Interviewer: The target is an XRE family transcriptional regulator from Burkholderiaceae, possibly just one domain of it.

Target sequence: MERHNRCFGRVLRRLRRDMHLSQKDLAVHAGVDRTYISLLELGRRSPTLESIVALAAALKIPLSRLFAELEVEIARDVD

Starting nanobody, numbered sequentially: QVQLVESGGGVVQTGDSLMLSCTVSGHTYFILLLGWFRQTPRKQREFVAAIKTSDNSTIYGNSVKGRFTVSRDNAKNMVYLRMNSLKPEDTAVYFCAVRAGLKGPLTYEEAYLYWGQGTQVTVSS

The predicted pose of the binder on its target:
């Protein structure tokens, strides 16, 4: 449970930083609170499906790529 | 991955009506709001109108309320802006835009992820 949230948080942070977006910028683009982005990136919140769709749109990537990044991150995570 | 193309602009007289269209294509599943903005050379981009995809509810800027109507045809992936009682002050390049979220002001242009290239509307005296 927490393992997948941590993996998602690392993927989200990496993709956000690759686009040179602050947590505030991503929150504006995805239509969520900045605090929610912070909790997701720390692995302290499980993302909702609606937020995953909105985050992928804000990062300008297809959902399939977001989940491919997540699969790779989970495969690398030994905890 | 979303493409927006505006059409229907032109030169009209004060008091005329005109309808703008925006074709929305590509990966559109994330779109919660489709909006219209306008730009004159001397001013920042101004919010005109928007329509929510969930229930087709509409929002209008104060300067166009009562004169402009936004609508959509979901089957054709089209959004429209019907402009009535046009004034010289309505002269601008009109842009359609889309956003993924509804939190915060719906007029906040920075929340819109994809933009069309615009269509010119000129209203003569």
């Amino acid at each position: 449970m927490e393992r997948h949230n941590r993996c998602f948080g690392r993927v989200l942070r990496r993709l956000r930083r690759d686009m040179h977006l602050s947590q505030k910028d991503l929150a504006v683009h995805a239509g969520v609170d900045r605090t929610y982005i912070s909790l997701l990136e720390l692995g302290r919140r499980s993302p909702t499906l609606e937020s995953i769709v909105a985050l992928a749109a804000a990062l300008k990537i297809p959902l399939s790529r977001l989940f491919a990044e997540l699969e790779v991150e989970i495969a690398r995570d030994v905890d | 991955q979303v493409q927006l193309v505006e059409s229907g602009g032109g030169v009209v007289q004060t008091g005329d009506s005109l309808m703008l269209s925006c074709t929305v294509s590509g990966h559109t599943y994330f779109i919660l709001l489709l909006g219209w903005f306008r730009q004159t050379p001397r001013k920042q981009r101004e919010f005109v109108a928007a329509i929510k995809t969930s229930d087709n509810s509409t929002i209008y800027g104060n300067s166009v309320k009562g004169r402009f109507t936004v609508s959509r045809d979901n089957a054709k992936n089209m959004v429209y802006l019907r402009m009535n009682s046009l004034k010289p002050e309505d002269t601008a390049v009109y842009f359609c835009a889309v956003r993924a979220g509804l939190k915060g002001p719906l007029t906040y242009e920075e929340a819109y992820l994809y933009w069309g290239q615009g269509t010119q509307v000129t209203v003569s005296s």

Designer: All structures and binding effects here are computed, not measured.

Interviewer: The first design has asparagine in place of Phe30, threonine in place of Gly101 and tryptophan in place of Tyr108. What did the originals touch?

Designer: Phe30 in CDR1 rests on target Ala57. In CDR3, Gly101 grazes target His29, Ala30 and Gly31, and Tyr108 meets target Val28. The design scores far below the start. It has no reliable pose, and no single edit can be blamed.

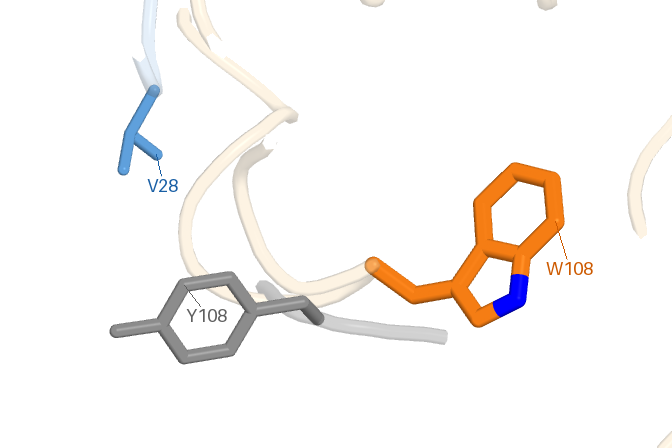
Tryptophan in place of Tyr108, overlaid on the earlier pose by target Val28, with old side chains gray, new ones orange and target residues blue. In every panel, a dashed line is a polar contact in that particular model; the text counts only contacts that most of the models share.

Interviewer: What about methionine in place of Leu113?

Designer: This CDR3 leucine lies against target His29, Ala57 and Ala58, and hydrogen-bonds to the backbone of target Lys60. Methionine is predicted to bind worse. Its pose is uncertain, but an unbranched, flexible chain may fit this spot less snugly.

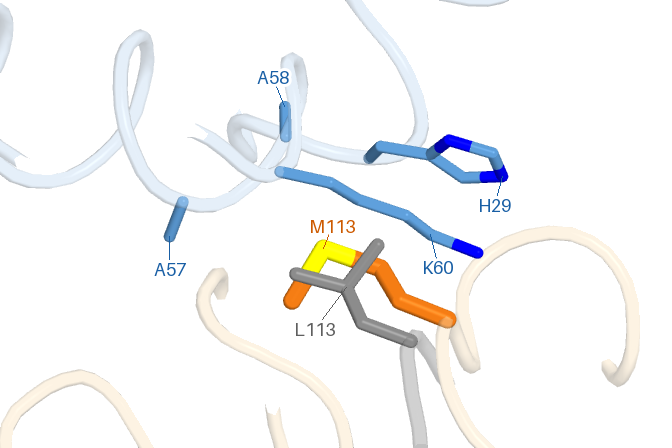
Methionine in place of Leu113, with target His29, Ala57, Ala58 and Lys60.

Interviewer: And lysine in place of Leu32?

Designer: Leu32, in CDR1, has no lasting target contact. The edit is predicted to be advantageous, making this the current lead. Lysine forms a salt bridge with target Glu50, probably the source of the gain, and binder Lys103 adds a backbone hydrogen bond with target Gly31.

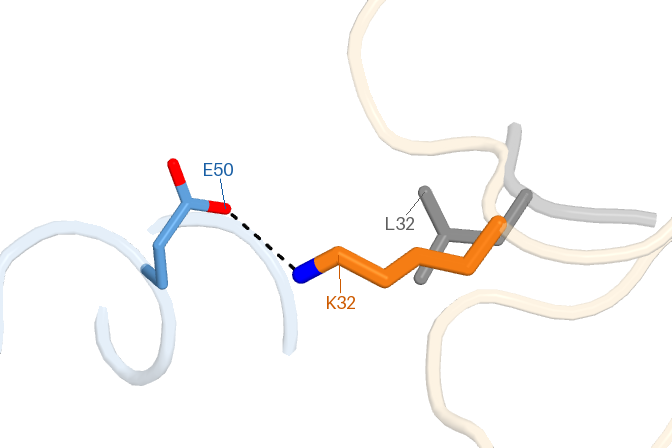
Lysine in place of Leu32, with target Glu50.

Interviewer: How about leucine in place of Ala100 with isoleucine in place of Gly101?

Designer: Ala100, in CDR3, sits on target Ala54, while Gly101 skims target Ala30 and Gly31. The pair comes out far behind the current lead in the prediction. No dependable pose emerges, perhaps because the added bulk crowds a close approach.

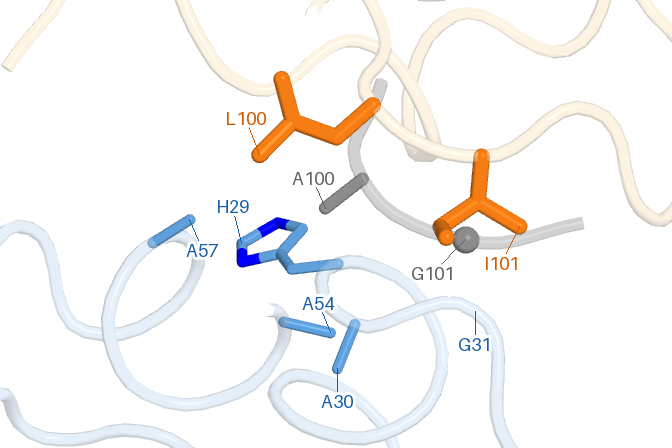
Leucine in place of Ala100 and isoleucine in place of Gly101, with target Ala30, Gly31 and Ala54.

Interviewer: Take asparagine in place of Tyr29, arginine in place of Glu110 and tryptophan in place of Tyr114.

Designer: Tyr29 in CDR1 covers target Val53 and Leu63. In CDR3, Glu110 brushes target Val28 and His29, and Tyr114 leans on target Lys60. Together the edits are predicted to be very damaging. The pose is unresolved, though losing Tyr29's hydrophobic contact could contribute.

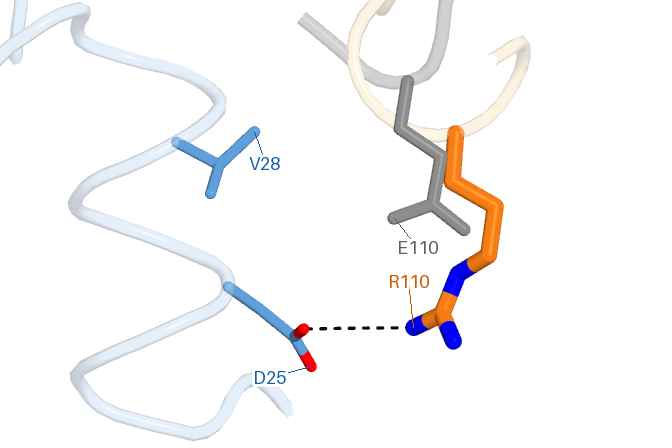
Arginine in place of Glu110, with target Asp25 and Val28.

Interviewer: What of serine in place of Ala111 and isoleucine in place of Leu113?

Designer: Ala111, in CDR3, just reaches target Val28 and His29; Leu113 contacts target His29, Ala57, Ala58 and Lys60. This design scores above the current lead and replaces it. Serine settles against Val28, isoleucine keeps all but the Ala58 contact, and binder Gly101 gains a backbone hydrogen bond with target Ala30. The loop may sit better, through either edit or both.

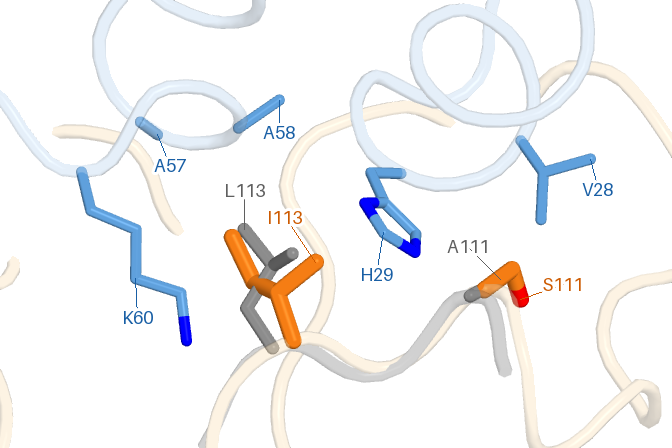
Isoleucine in place of Leu113 and serine in place of Ala111, with target Val28, His29 and Ala57.

Interviewer: Suppose we have asparagine in place of Lys32.

Designer: Lys32 pairs with target Glu50. The design is predicted to bind much worse. Short, neutral asparagine hardly reaches the glutamate, suggesting that lysine's charge and length matter.

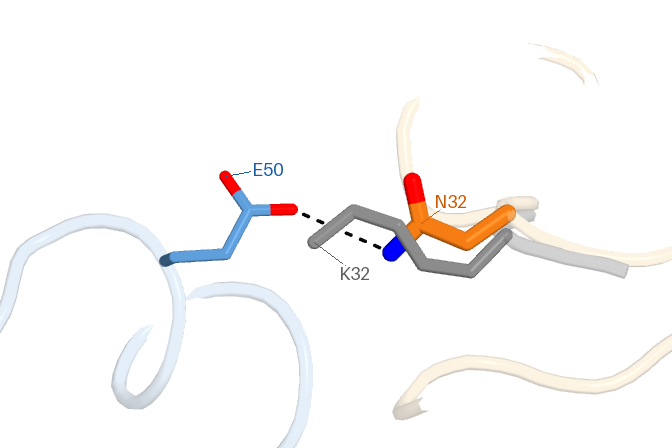
Asparagine in place of Lys32, with target Glu50.

Interviewer: And leucine in place of Phe30, tryptophan in place of Ala100 and threonine in place of Leu102?

Designer: Phe30 contacts target Ala57, Ala100 contacts target Ala54, and Leu102 in CDR3 grazes target Gly31. The combination falls far behind in the prediction. Without a trustworthy pose, crowding by tryptophan is only a guess.

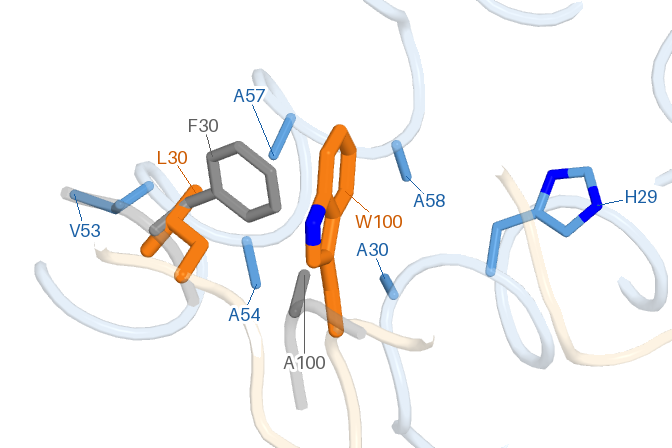
Tryptophan in place of Ala100 and leucine in place of Phe30, with target Ala54 and Ala57.

Interviewer: What does phenylalanine in place of Lys103 do?

Designer: Lys103, in CDR3, lies along target Val32 and Asp33, with a backbone hydrogen bond to target Gly31. The edit is predicted to be tolerated, scoring about level, so the current lead stays. Phenylalanine keeps those contacts, suggesting that positive charge is dispensable here.

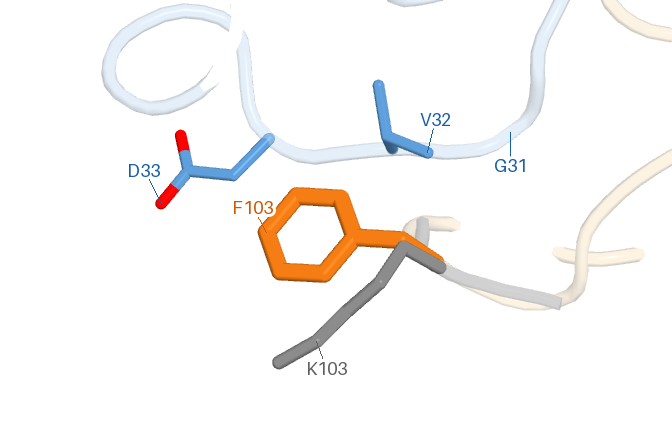
Phenylalanine in place of Lys103, with target Gly31, Val32 and Asp33.

Interviewer: Then tryptophan in place of Ala100 with lysine in place of Tyr108?

Designer: The originals touch target Ala54 and Val28, respectively. This scores far below the current lead. The pose is unreliable, as in each design with a bulky residue at binder position 100, though each also carries other edits.

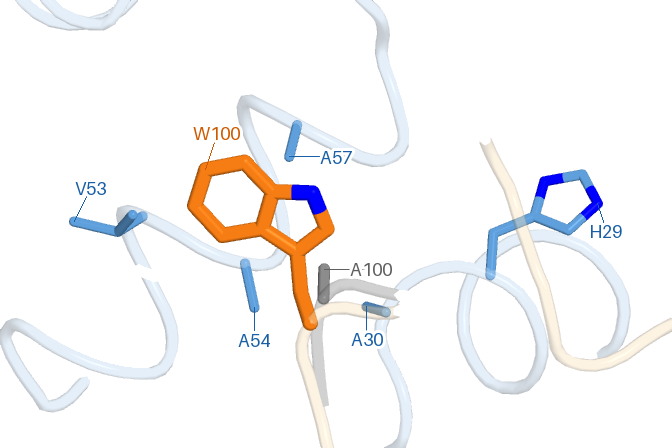
Tryptophan in place of Ala100, with target Ala54 and its neighbors.

Interviewer: How do serine in place of Ala100 and tyrosine in place of Lys103 fare?

Designer: Ala100 meets target Ala54, and Lys103 spans target Gly31 to Asp33. The prediction puts the pair behind. Serine adds a hydrogen bond to Ala54's backbone and tyrosine keeps lysine's contacts, so the contacts don't explain the loss.

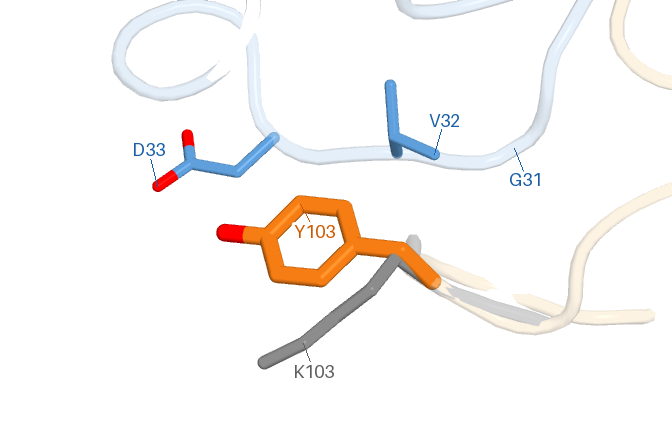
Tyrosine in place of Lys103, with target Gly31, Val32 and Asp33.

Interviewer: Consider isoleucine in place of Glu110 and alanine in place of Tyr114.

Designer: Glu110 skims target Val28 and His29, and Tyr114 rests on target Lys60. The edits are predicted to be damaging. Isoleucine stays peripheral, while alanine loses Lys60. Binder Gly101 also loses its hydrogen bond and Tyr108 its Val28 contact, so the loop may have loosened.

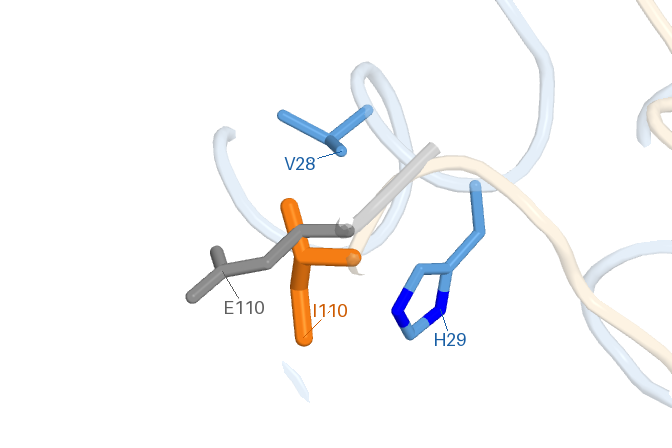
Isoleucine in place of Glu110, with target Val28 and His29.

Interviewer: What about glycine in place of Ala100?

Designer: Alanine's methyl group sits on target Ala54. Glycine scores far below the current lead. That contact disappears, as does binder Tyr108's with target Val28. The methyl probably fills a small space and steadies the loop.

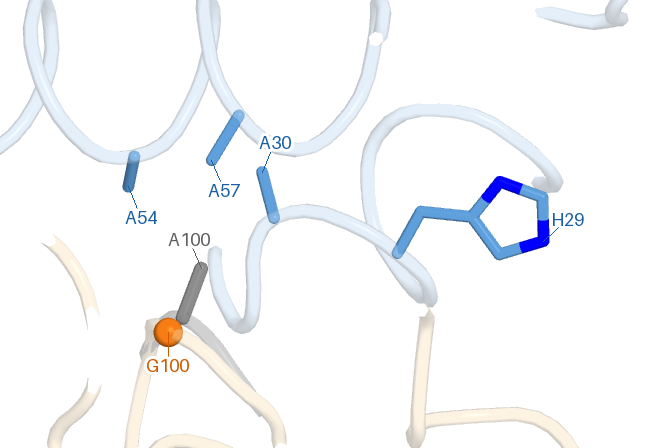
Glycine in place of Ala100, with target Ala54 and its neighbors.

Interviewer: And methionine in place of Tyr29?

Designer: Tyr29 lies over target Val53 and Leu63. Predicted binding is worse. Methionine holds no stable contact, so this patch seems to favor a broad ring over a flexible hydrophobic chain.

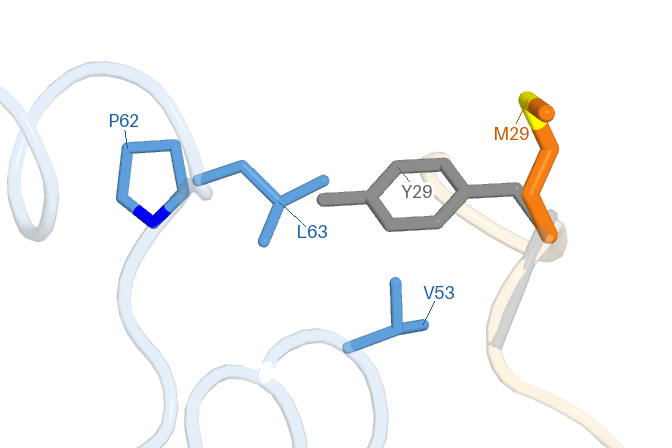
Methionine in place of Tyr29, with target Val53, Pro62 and Leu63.

Interviewer: Take isoleucine in place of Tyr29, aspartate in place of Glu110 and valine in place of Ile113.

Designer: Tyr29 contacts target Val53 and Leu63, Glu110 brushes target Val28 and His29, and Ile113 meets target His29, Ala57 and Lys60. The design comes out far behind in the prediction. All three side chains shrink, but with no credible pose the cause stays open.

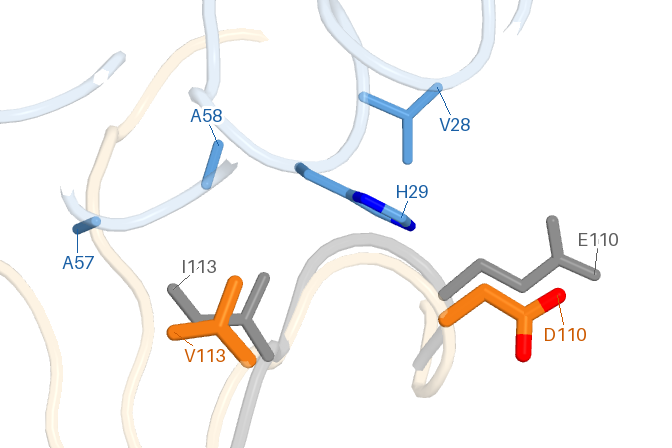
Valine in place of Ile113 and aspartate in place of Glu110, with target Val28, His29 and Ala57.

Interviewer: How about tyrosine in place of Lys103, glycine in place of Ser111 and valine in place of Ile113?

Designer: Lys103 spans target Gly31 to Asp33, Ser111 touches target Val28, and Ile113 meets target His29, Ala57 and Lys60. This is predicted to bind much worse. Tyrosine preserves its contacts, but valine loses Ala57, glycine only grazes the target, and binder Tyr108 leaves Val28. Thinner packing may be responsible.

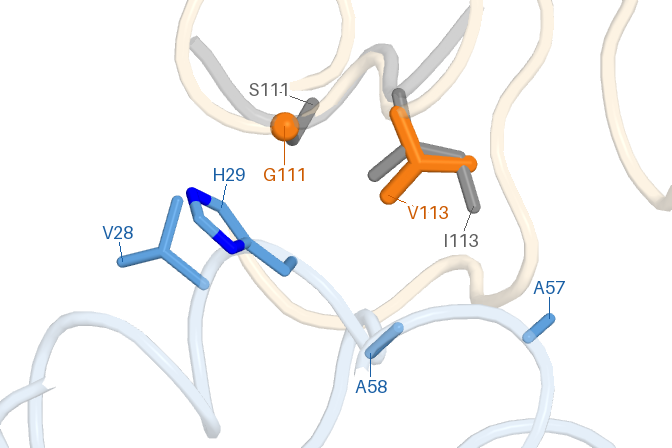
Valine in place of Ile113 and glycine in place of Ser111, with target Val28, His29 and Ala57.

Interviewer: What happens with asparagine in place of Leu102?

Designer: Leu102 lightly touches target Gly31. Asparagine scores below the current lead. It gains a backbone hydrogen bond with Gly31, so the contacts leave the drop unexplained.

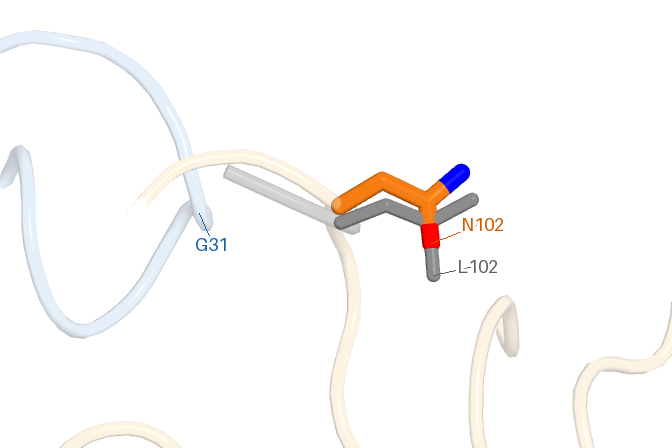
Asparagine in place of Leu102, with target Gly31.

Interviewer: And phenylalanine in place of Lys103, aspartate in place of Tyr108 and alanine in place of Ser111?

Designer: Lys103 spans target Gly31 to Asp33, while Tyr108 and Ser111 both press on target Val28. This comes out ahead in the prediction and becomes the current lead. Phenylalanine keeps lysine's contacts, and the other two only skim the target, which offers no clear explanation. Phenylalanine alone scored level, so the other edits probably contribute.

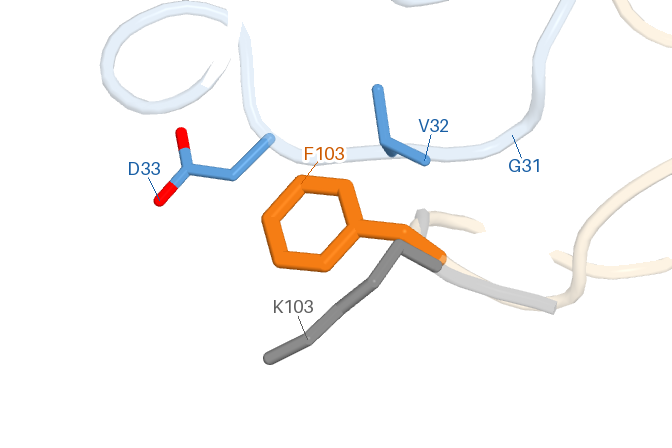
Phenylalanine in place of Lys103, with target Gly31, Val32 and Asp33.

Interviewer: Which design is best overall?

Designer: That last one, which scores far above the start and has a confidently predicted interface. It carries Lys32, Phe103, Asp108 and Ile113, with position 111 back to alanine.

Final sequence: QVQLVESGGGVVQTGDSLMLSCTVSGHTYFIKLLGWFRQTPRKQREFVAAIKTSDNSTIYGNSVKGRFTVSRDNAKNMVYLRMNSLKPEDTAVYFCAVRAGLFGPLTDEEAYIYWGQGTQVTVSS

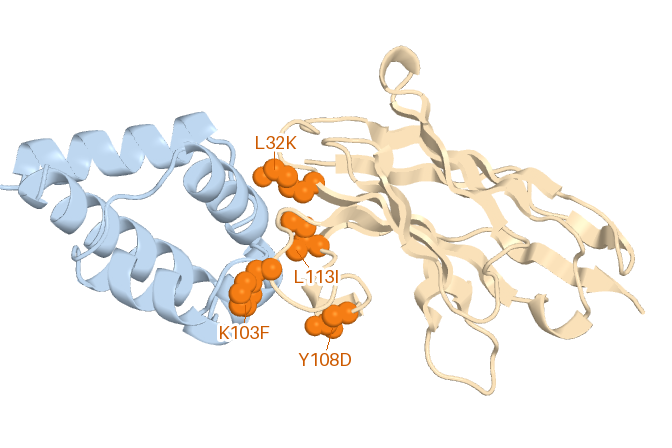
The final complex, with the target pale blue, the binder pale orange and side chains that differ from the start as orange spheres.

Interviewer: What does this target want from a binder?

Designer: In CDR1, the predictions favor a long, positive side chain at 32 for target Glu50 and an aromatic ring at 29 over target Val53 and Leu63. Phe30 stays on target Ala57, though it is never edited alone.

In CDR3, they favor alanine at 100 against target Ala54, then Gly101, Leu102 and Phe103 making backbone hydrogen bonds with target Ala30 and Gly31. Position 103 accepts lysine or phenylalanine along target Val32 and Asp33. Position 113 suits a branched hydrophobic residue that reaches both target His29 and Ala57, with Tyr114 beside it on target Lys60. Close packing on target Val28 appears optional.

They disfavor losing the charge at 32, glycine at 100, methionine at 29 or 113, and asparagine at 102. Bulk at 100 or 101 and valine at 113 also look risky, though that evidence comes only from combined edits.